Target, a TlpA disulfide reductase family protein from Rhodospirillales: MVSILTRLALGRFIHLSAFVAIAFWGATAGAAEPPKFAGISGDFSPIDPPEQIAAPKFQDKMGQPVGLDDFKGKVVVLNFWATWCPPCVAEMPALDQLQSDLGGKDFAVVAVSTDRQGIKKSAPFYRRAGIKNLSLYNDTRGSLQEAFQARSLPFTVVIDREGRLVGRIEGAAQWDSTAAKALIAHYLKGNAS

Starting binder, a 118-residue nanobody: EVQLQASGGGLVQPGGSLRLSCAASGIVSSILFVSWYRQAPGKQREVVATILKTDFPLYQDSVEGRFTISRDMAKNTVYLQMNSLKPEDTAVYFCNARTRKNFLKAYWGQGTQVTVSS

Predicted complex (target, then binder):
């Protein structure tokens, strides 16, 4: 019966040391990466460090110039789409819901139509598809699309509060999902969070 | 589940007309919209037209004014009326549908050949 007491003393001392080491390594490993977010054509691809983009202006529903600088202070989901693009059309209700759920002083979905005819194509689509929360933007010259190298549609980038590119995703995605909202929440906290 | 059957292809002279049909079966009430695509020899598949659940049509620029997409709700069938056909309209035509709950995945019909030649 003497062998049982010797094993108990060693086990308690080892547990205390392992707990301290695990806590230190766990905190270091998890701090920097955004949550995973998958779409139809691939995953959200983070850009770290964030990249400054000299983005040209695009147009609002009145045809007035709008710049990404107008959204500074917000995390932006910048989406390139067109009315002739079925996967774009398919995800628009999810983007509209994301804007309804998270839109405000800290976040915006900026859906930019690349239709060459601009508002003549995009505005009837918003009415007939029941898009209620997204503002109407157009890039009729394609210059904003080119600046982000959006070579296929739909194409979406995430812009941080400082106006920097933090990642991209090609193809349609479930933007109203818990995973999408977790991705946005990560960037809402910023680098100083 | 949605199943699609495309038909109505054929051989036609330049300037002629064809009407393609895309019959839907299964859980058709879940359909968000139906699209027609085409694939010419040696080219990638491209969208031609889309009809929303609200019957609103959307067209690729190259076919607008010549093609008309429409729907017969009673038959669960989407039509593509193709007028003023040109040799460059020669392709295999496919219909697809996207559903509300699984919009990231398209349901494809088999293709139907359209050939425009003299």
């Amino acid at each position: 019966m003497v062998s049982i007491l010797t094993r108990l003393a060693l086990g308690r001392f080892i547990h205390l040391s392992a707990f301290v080491a695990i806590a230190f390594w766990g905190a270091t490993a998890g701090a920097a990466e955004p949550p995973k977010f998958a779409g139809i054509s691939g995953d959200f691809s983070p850009i770290d460090p964030p990249e400054q983009i000299a983005a040209p202006k695009f147009q609002d529903k009145m045809g007035q110039p709008v710049g990404l600088d107008d959204f500074k202070g917000k995390v932006v989901v910048l989406n390139f789409w067109a009315t002739w693009c079925p996967p774009c059309v398919a995800e628009m209700p999810a983007l509209d819901q994301l804007q309804s759920d998270l839109g405000g002083k800290d976040f915006a979905v900026v859906a930019v139509s690349t239709d060459r005819q601009g508002i003549k194509k995009s505005a009837p689509f918003y009415r007939r598809a029941g898009i209620k929360n997204l503002s109407l933007y157009n890039d009729t010259r394609g210059s904003l699309q080119e600046a982000f190298q959006a070579r296929s549609l739909p194409f979406t980038v995430v812009i941080d509060r400082e106006g920097r590119l933090v990642g991209r995703i090609e193809g349609a995605a479930q933007w109203d999902s818990t995973a999408a909202k977790a991705l946005i929440a990560h960037y809402l906290k910023g680098n100083a969070s | 589940e949605v199943q699609l059957q495309a038909s109505g292809g054929g051989l036609v002279q330049p300037g002629g007309s064809l009407r393609l049909s895309c019959a839907a079966s299964g859980i058709v009430s879940s359909i968000l919209f139906v699209s027609w695509y085409r694939q010419a020899p040696g080219k990638q598949r491209e969208v031609v037209a889309t009809i929303l659940k609200t019957d609103f049509p959307l067209y690729q620029d190259s076919v607008e004014g010549r093609f008309t997409i429409s729907r017969d709700m009673a038959k669960n069938t989407v039509y593509l009326q193709m007028n003023s056909l040109k040799p460059e309209d020669t392709a295999v035509y496919f219909c697809n549908a996207r559903t509300r709950k699984n919009f990231l995945k398209a349901y494809w019909g088999q293709g139907t050949q359209v050939t425009v030649s003299s």

The site combines helical target residues, including Pro86, Pro87, Val89, Ala90, Phe125 and Arg128, with loop residues such as Ile40, Gln174 and Asp176. Numbering runs sequentially along each chain, without an antibody scheme. All structures and binding outcomes here come from computation, not measurement.

Mutations are always in the binder. Each variant is compared with the template, the best design so far.

## Variant 1

What happens when Phe33 to Tyr in CDR1 is paired with Phe56 to Val in CDR2?

Result: The pair is predicted to destabilize the complex greatly, and no reliable pose emerges. Phe33 had rested on target Pro86, Val89 and Ala90, and Phe56 on target Pro124 and Arg128. A hydroxyl may suit the first, nonpolar patch poorly, while valine may fall short of the second.

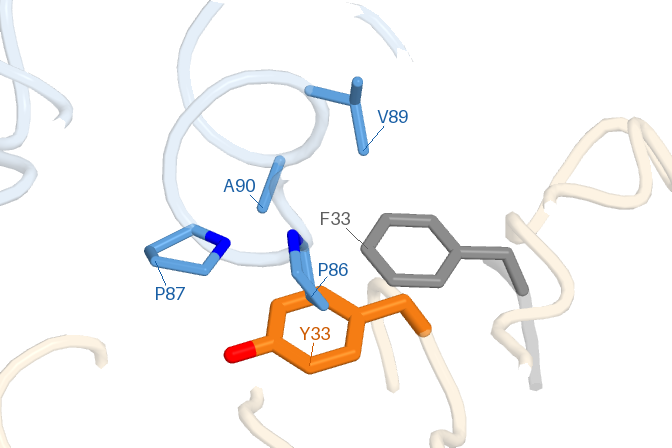
Phe33 to Tyr beside target Pro86, Val89 and Ala90, with the old side chain gray, the new one orange and target residues blue. Dashes in these pictures mark polar contacts in a single prediction; a bond that most other predictions lack is treated as absent in the text.

## Variant 2

How do Leu58 to Met in CDR2 and Leu104 to Met in CDR3 fare?

Result: Strong destabilization is predicted, with no dependable pose. The leucines had covered target Thr83 and Phe125, and target Ile40, Ala172 and Ala173, respectively. Flexible methionine may fit these surfaces less snugly.

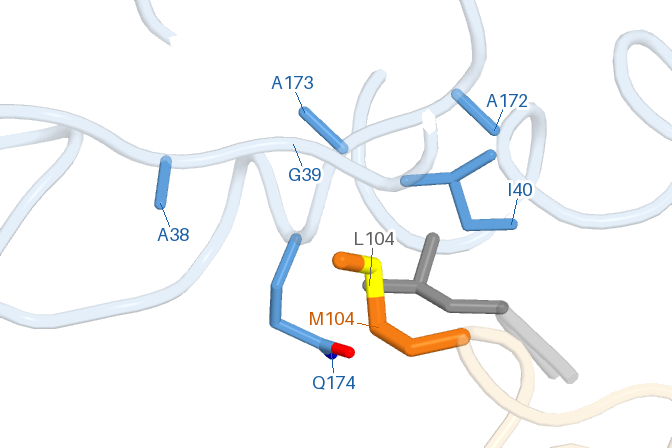
Leu104 to Met near target Ile40, Ala172 and Ala173.

## Variant 3

What about Phe33 to Leu with Leu58 to Ile?

Result: This variant is predicted to stabilize the complex greatly and becomes the template. Leu33 keeps target Val89 and Ala90 but releases Pro86, and Ile58 keeps only target Thr83. Binder Leu32 now reaches target Ala90, and binder Phe56 reaches target Phe125. Smaller bulk at 33 may let neighbors settle, though neither mutation is tested alone.

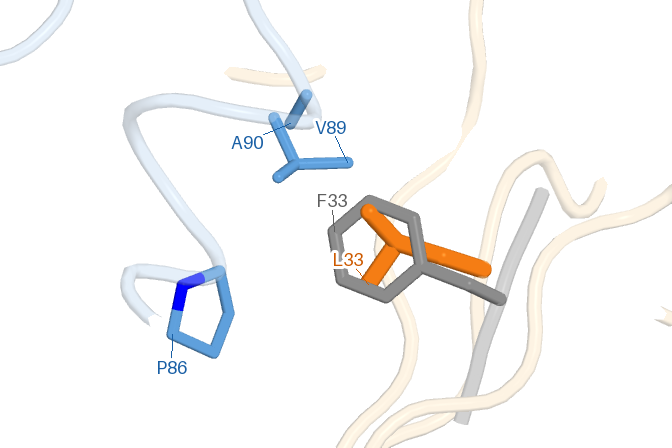
Phe33 to Leu beside target Pro86, Val89 and Ala90.

## Variant 4

What follows from Ile58 to Leu plus Asn102 to Gly and Phe103 to Glu in CDR3?

Result: The prediction is a much less stable complex. Phe103 had lain across target Ala90, Glu91, Ala94, Ala173 and Gln174, whereas Glu103 only grazes the target. Trading that ring for a negative charge near an acidic residue is the likeliest cost. Leu58 adds target Val89, and position 102 remains unengaged.

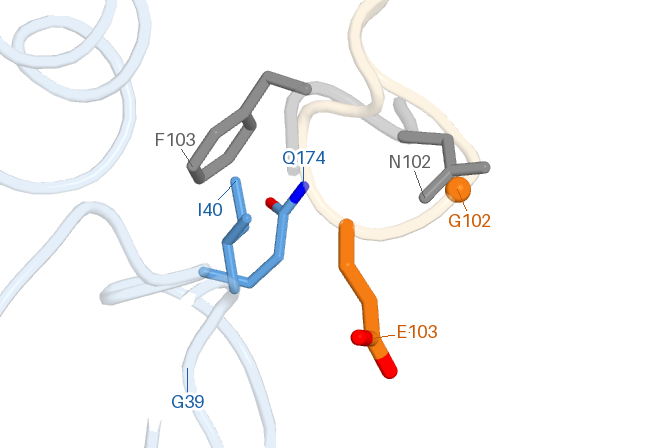
Phe103 to Glu and Asn102 to Gly near target Gly39, Ile40 and Gln174, with the old binder overlaid on the new pose.

## Variant 5

What do Leu33 to Tyr and, in CDR3, Arg98 to Tyr do?

Result: They are predicted to destabilize the complex severely, leaving no credible pose. Leu33 had touched target Val89 and Ala90, and Arg98 target Pro87 and Ala90. Both variants with Tyr33 lose their pose, which casts suspicion on that residue.

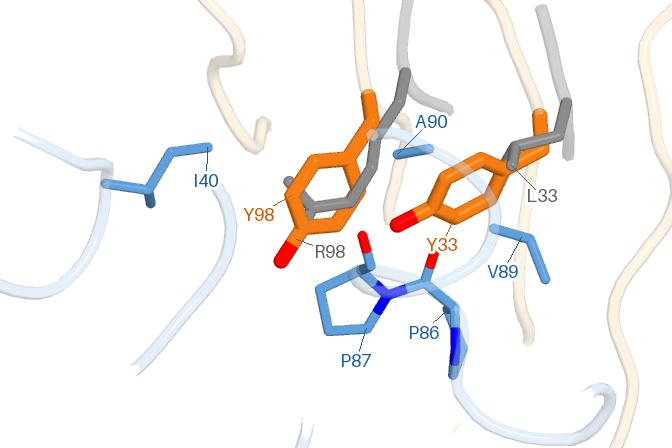
Leu33 to Tyr and Arg98 to Tyr near target Pro86, Pro87, Val89 and Ala90.

## Variant 6

How does the combination of Ile58 to Leu, Arg98 to Trp and Asn102 to Gly perform?

Result: It is predicted to stabilize the complex, and all three mutations enter the template. Trp98 retains target Pro87 and Ala90 and adds Ile40 and Ala172, a nonpolar surface suited to a broad ring. Leu58 regains target Phe125, while Gly102 brushes target Gln174. Variant 4 shares the other two mutations, which points to gaining Trp98, keeping Phe103, or both.

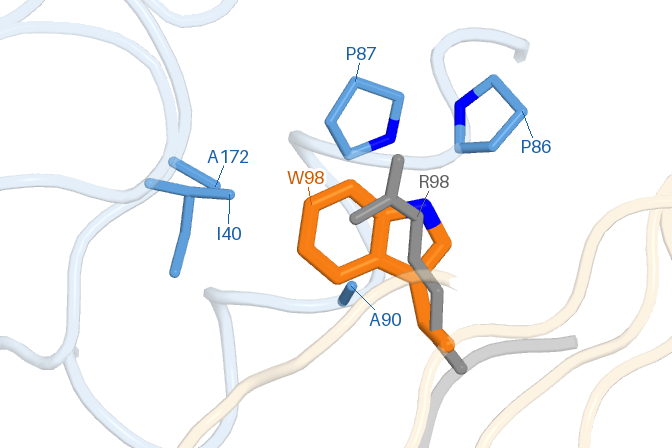
Arg98 to Trp among target Ile40, Pro87, Ala90 and Ala172.

## Variant 7

What is the effect of Leu32 to Met, Thr54 to Leu and Leu104 to Arg?

Result: Predicted stability falls sharply. In CDR2, Leu54 loses threonine's hydrogen bond to the backbone of target Arg128. Arg104 leans on target Gln174 but gives up leucine's backbone hydrogen bond there and its packing against target Ile40, Ala90 and Glu91. Closer contact between Met32 and target Ala90 apparently cannot compensate.

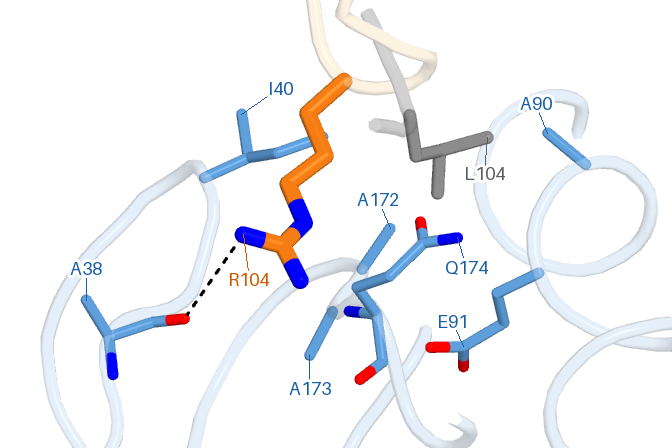
Leu104 to Arg near target Ile40, Ala90, Glu91 and Gln174.

## Variant 8

What comes of Leu33 to Phe, Phe56 to Ile and Gly102 to Arg?

Result: A large destabilization is predicted. Phe33 touches the same target residues as leucine, and Arg102 only skims the target. The trouble may lie in CDR2, where Ile56 loses target Pro124, binder Leu52 loses target Phe125, and binder Thr54 loses its hydrogen bond.

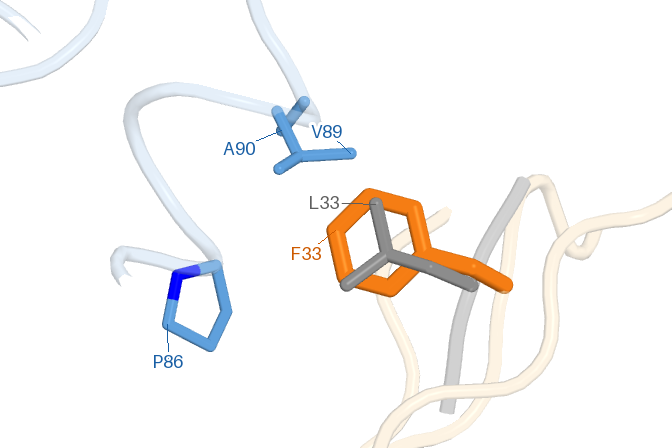
Leu33 to Phe beside target Pro86, Val89 and Ala90.

## Variant 9

How does the complex respond to Leu32 to Thr and Leu104 to Val?

Result: It is predicted to be destabilized. Val104 preserves the backbone hydrogen bond to target Gln174 but seems too short to reach target Ile40, Ala90 and Glu91. Thr32 loses only a glancing contact with target Ala90.

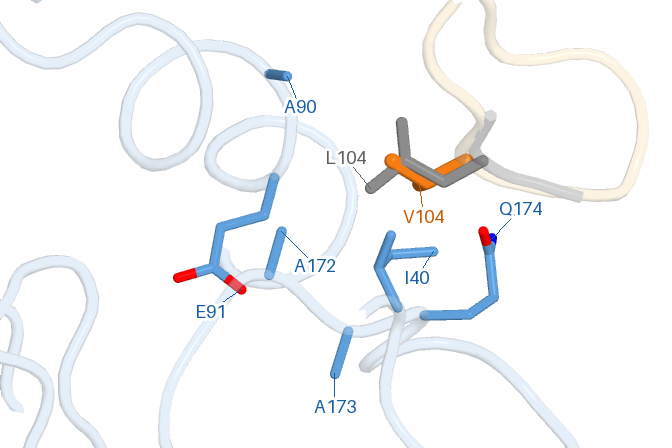
Leu104 to Val near target Ile40, Ala90, Glu91 and Gln174.

## Variant 10

What happens with Leu33 to Phe, Phe56 to Leu and Leu58 to Asn?

Result: Together they are predicted to destabilize the complex. Phe33 maintains leucine's contacts, but Leu56 loses target Pro124, and polar Asn58 exchanges target Thr83 and Phe125 for Trp84. The salt bridge from binder framework Glu64 to target Lys121 also breaks, suggesting that this flank loosens.

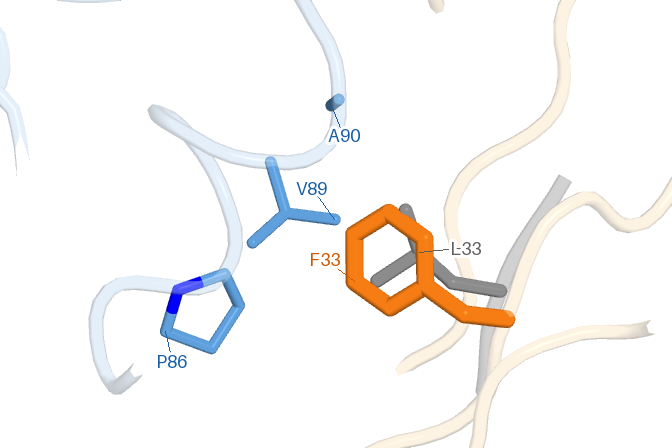
Leu33 to Phe against target Pro86, Val89 and Ala90.

## Variant 11

What about Thr54 to Gly, Phe56 to Thr and, in CDR3, Arg100 to Lys?

Result: The complex is predicted to be far less stable. Lys100 preserves arginine's salt bridge with target Asp176, so CDR2 is the likelier cause. Gly54 has no hydroxyl to offer the backbone of target Arg128, and small Thr56 misses target Pro124.

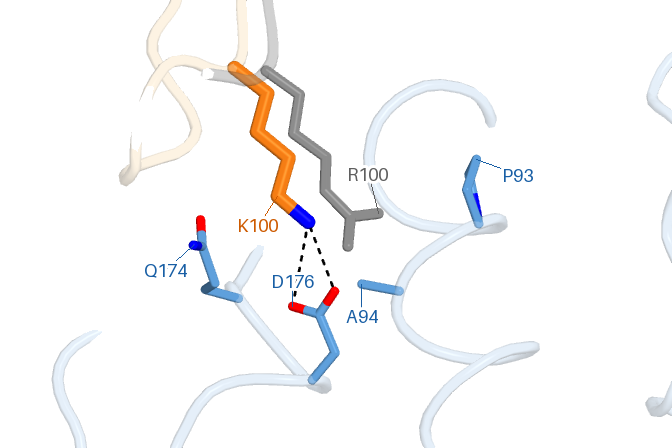
Arg100 to Lys near target Gln174 and Asp176.

## Variant 12

How do Thr54 to Ile, Trp98 to Leu and Gly102 to Gln fare?

Result: They are predicted to destabilize the complex substantially. Ile54 lies against target Arg128 without threonine's hydrogen bond. Leu98 reaches target Pro86 and Pro87 but leaves Ile40, Ala90 and Ala172, probably for lack of breadth. Gln102 remains peripheral.

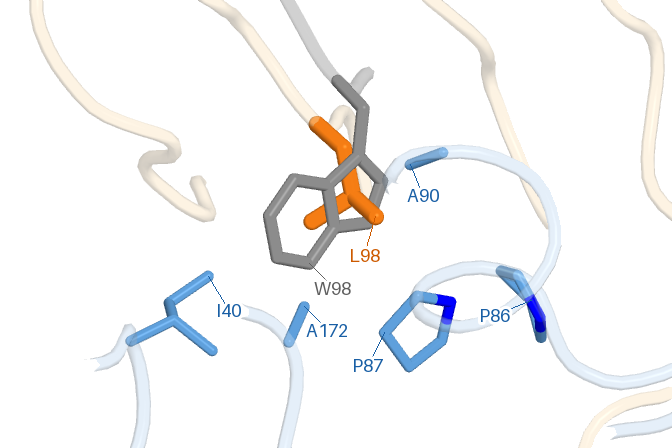
Trp98 to Leu among target Ile40, Pro86, Pro87, Ala90 and Ala172.

## Variant 13

What do Leu52 to Trp and Phe56 to Glu in CDR2, with Gly102 to Gln, bring?

Result: Destabilization is predicted. Trp52 adds target Val89 to leucine's Phe125 and Ala129, and Gln102 changes little. Glu56 touches target Arg128 without forming a salt bridge and loses target Pro124. The polar links from binder Thr54 and Glu64 also disappear, perhaps outweighing the added packing.

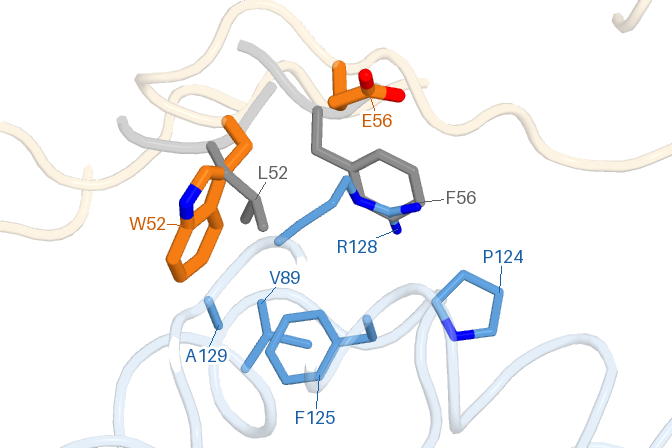
Leu52 to Trp and Phe56 to Glu near target Val89, Pro124, Phe125 and Arg128.

## Variant 14

What follows from Ser35 to Glu in CDR1, Leu52 to Ile and Trp98 to Val?

Result: Predicted stability drops steeply, and no trustworthy pose remains. Ser35 had sat against target Pro86, where a larger, charged residue may be hard to bury. Valine probably cannot cover tryptophan's patch, and Ile52 may alter the fit against target Phe125 and Ala129.

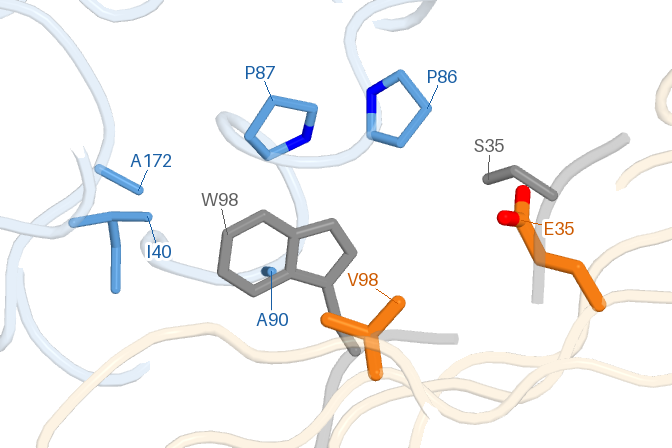
Trp98 to Val and Ser35 to Glu near target Ile40, Pro86, Pro87 and Ala90.

## Variant 15

What is the effect of Phe56 to Trp with Trp98 to Ile?

Result: This pairing is predicted to destabilize the complex. Ile98 loses target Ile40 and Ala172. Trp56 swaps target Pro124 for Phe125, while binder Leu52 shifts to target Val89 and binder Thr54 loses its hydrogen bond. The larger ring may displace its neighbors.

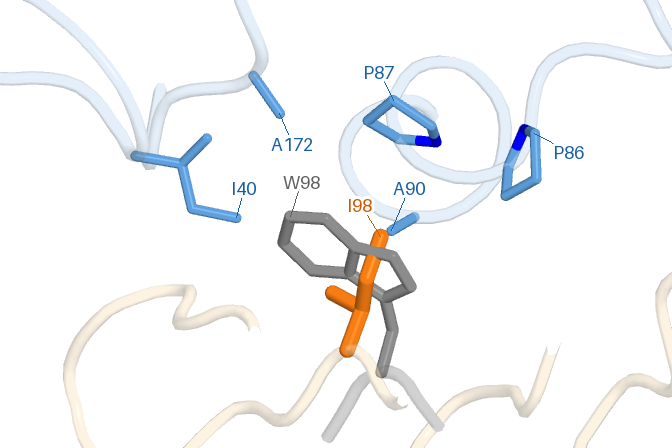
Trp98 to Ile among target Ile40, Pro87, Ala90 and Ala172.

## Variant 16

How do Leu33 to Ala, Arg100 to Tyr and Gly102 to Tyr perform?

Result: The variant is predicted to be destabilizing. Ala33 no longer reaches target Pro86, Val89 or Ala90. Tyr100 replaces the salt bridge with hydrogen bonds to target Gln174 and Asp176, and the backbone of Tyr102 also bonds to Gln174. These polar gains may not repay the losses.

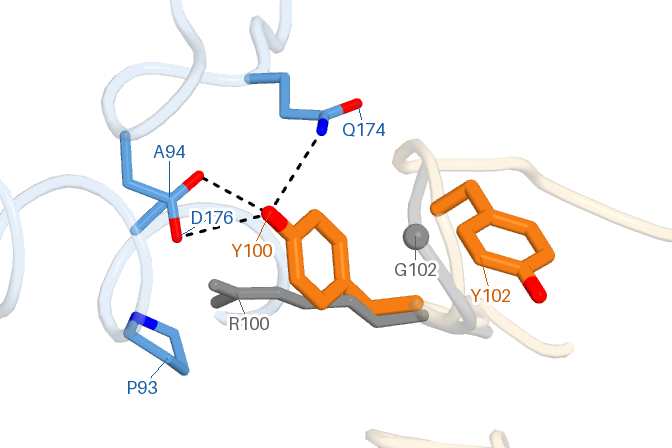
Arg100 to Tyr and Gly102 to Tyr near target Gln174 and Asp176.

## Variant 17

What comes of Leu33 to Val, Leu52 to Asp and Arg100 to Tyr?

Result: Predicted stability is essentially unchanged, so the template stays. Val33 merely brushes target Pro86, and the polar links from binder Thr54 and Glu64 vanish. However, Asp52 trades leucine's packing for a salt bridge with target Arg128, while Tyr100 rests on target Pro93 and Ala94 and hydrogen-bonds to Asp176. Gains and losses appear to cancel.

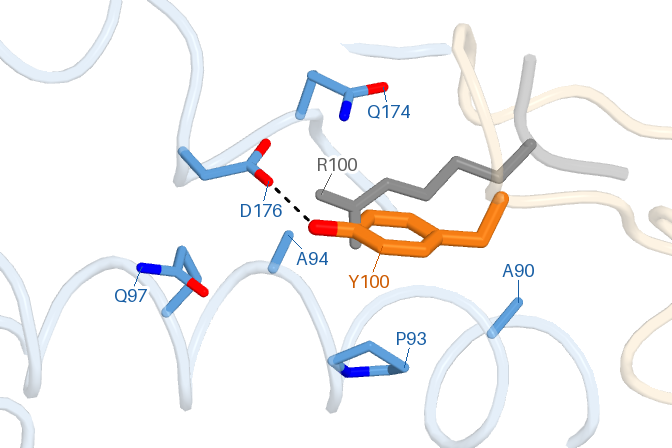
Arg100 to Tyr near target Pro93, Ala94 and Asp176.

## Variant 18

What happens with Lys101 to Tyr and Ala106 to Glu in CDR3?

Result: The pair is predicted to stabilize the complex and is carried forward. Neither position steadily touches the target, before or after, so their contacts do not explain the gain. Binder Gly102 acquires a backbone hydrogen bond to target Gln174, hinting at an effect on loop shape.

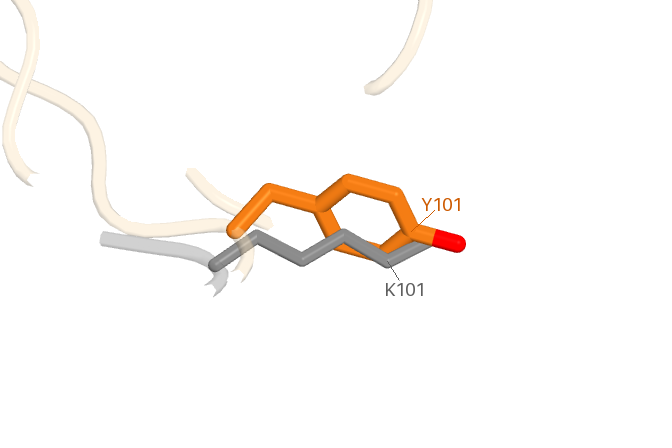
Lys101 to Tyr, with no target residue close enough to be drawn.

## What the predictions favor

Variant 18 is the best design overall: EVQLQASGGGLVQPGGSLRLSCAASGIVSSILLVSWYRQAPGKQREVVATILKTDFPLYQDSVEGRFTISRDMAKNTVYLQMNSLKPEDTAVYFCNAWTRYGFLKEYWGQGTQVTVSS

It carries Phe33 to Leu, Arg98 to Trp, Lys101 to Tyr, Asn102 to Gly and Ala106 to Glu, and its complex is predicted to be far more stable than the starting one.

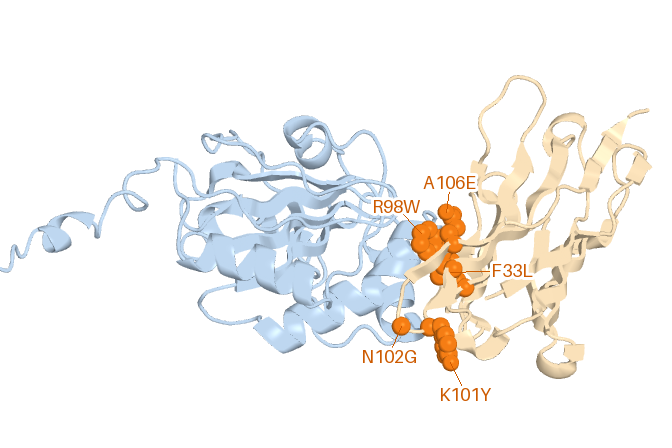
The final complex, with the target pale blue, the binder pale orange and side chains that differ from the start as orange spheres.

The predictions favor a nonpolar core around target Ile40, Pro86, Pro87, Val89 and Ala90, covered by a medium aliphatic residue at binder position 33, a broad tryptophan at 98 and leucine at 104. In CDR2, they favor Leu52 against target Phe125 and Ala129, Phe56 across target Pro124 and Arg128, and the Thr54 hydroxyl at the Arg128 backbone. Polar links complete the interface: binder Glu64 to target Lys121, binder Arg100 to target Asp176, and the binder backbone at 102 and 104 to target Gln174.

Avoid tyrosine or alanine at binder position 33, small aliphatics at 98, glutamate at 35 or 103, and replacement of Thr54, Phe56 or Leu104. Because these mutations always come in combination, the advice for any single position remains an inference.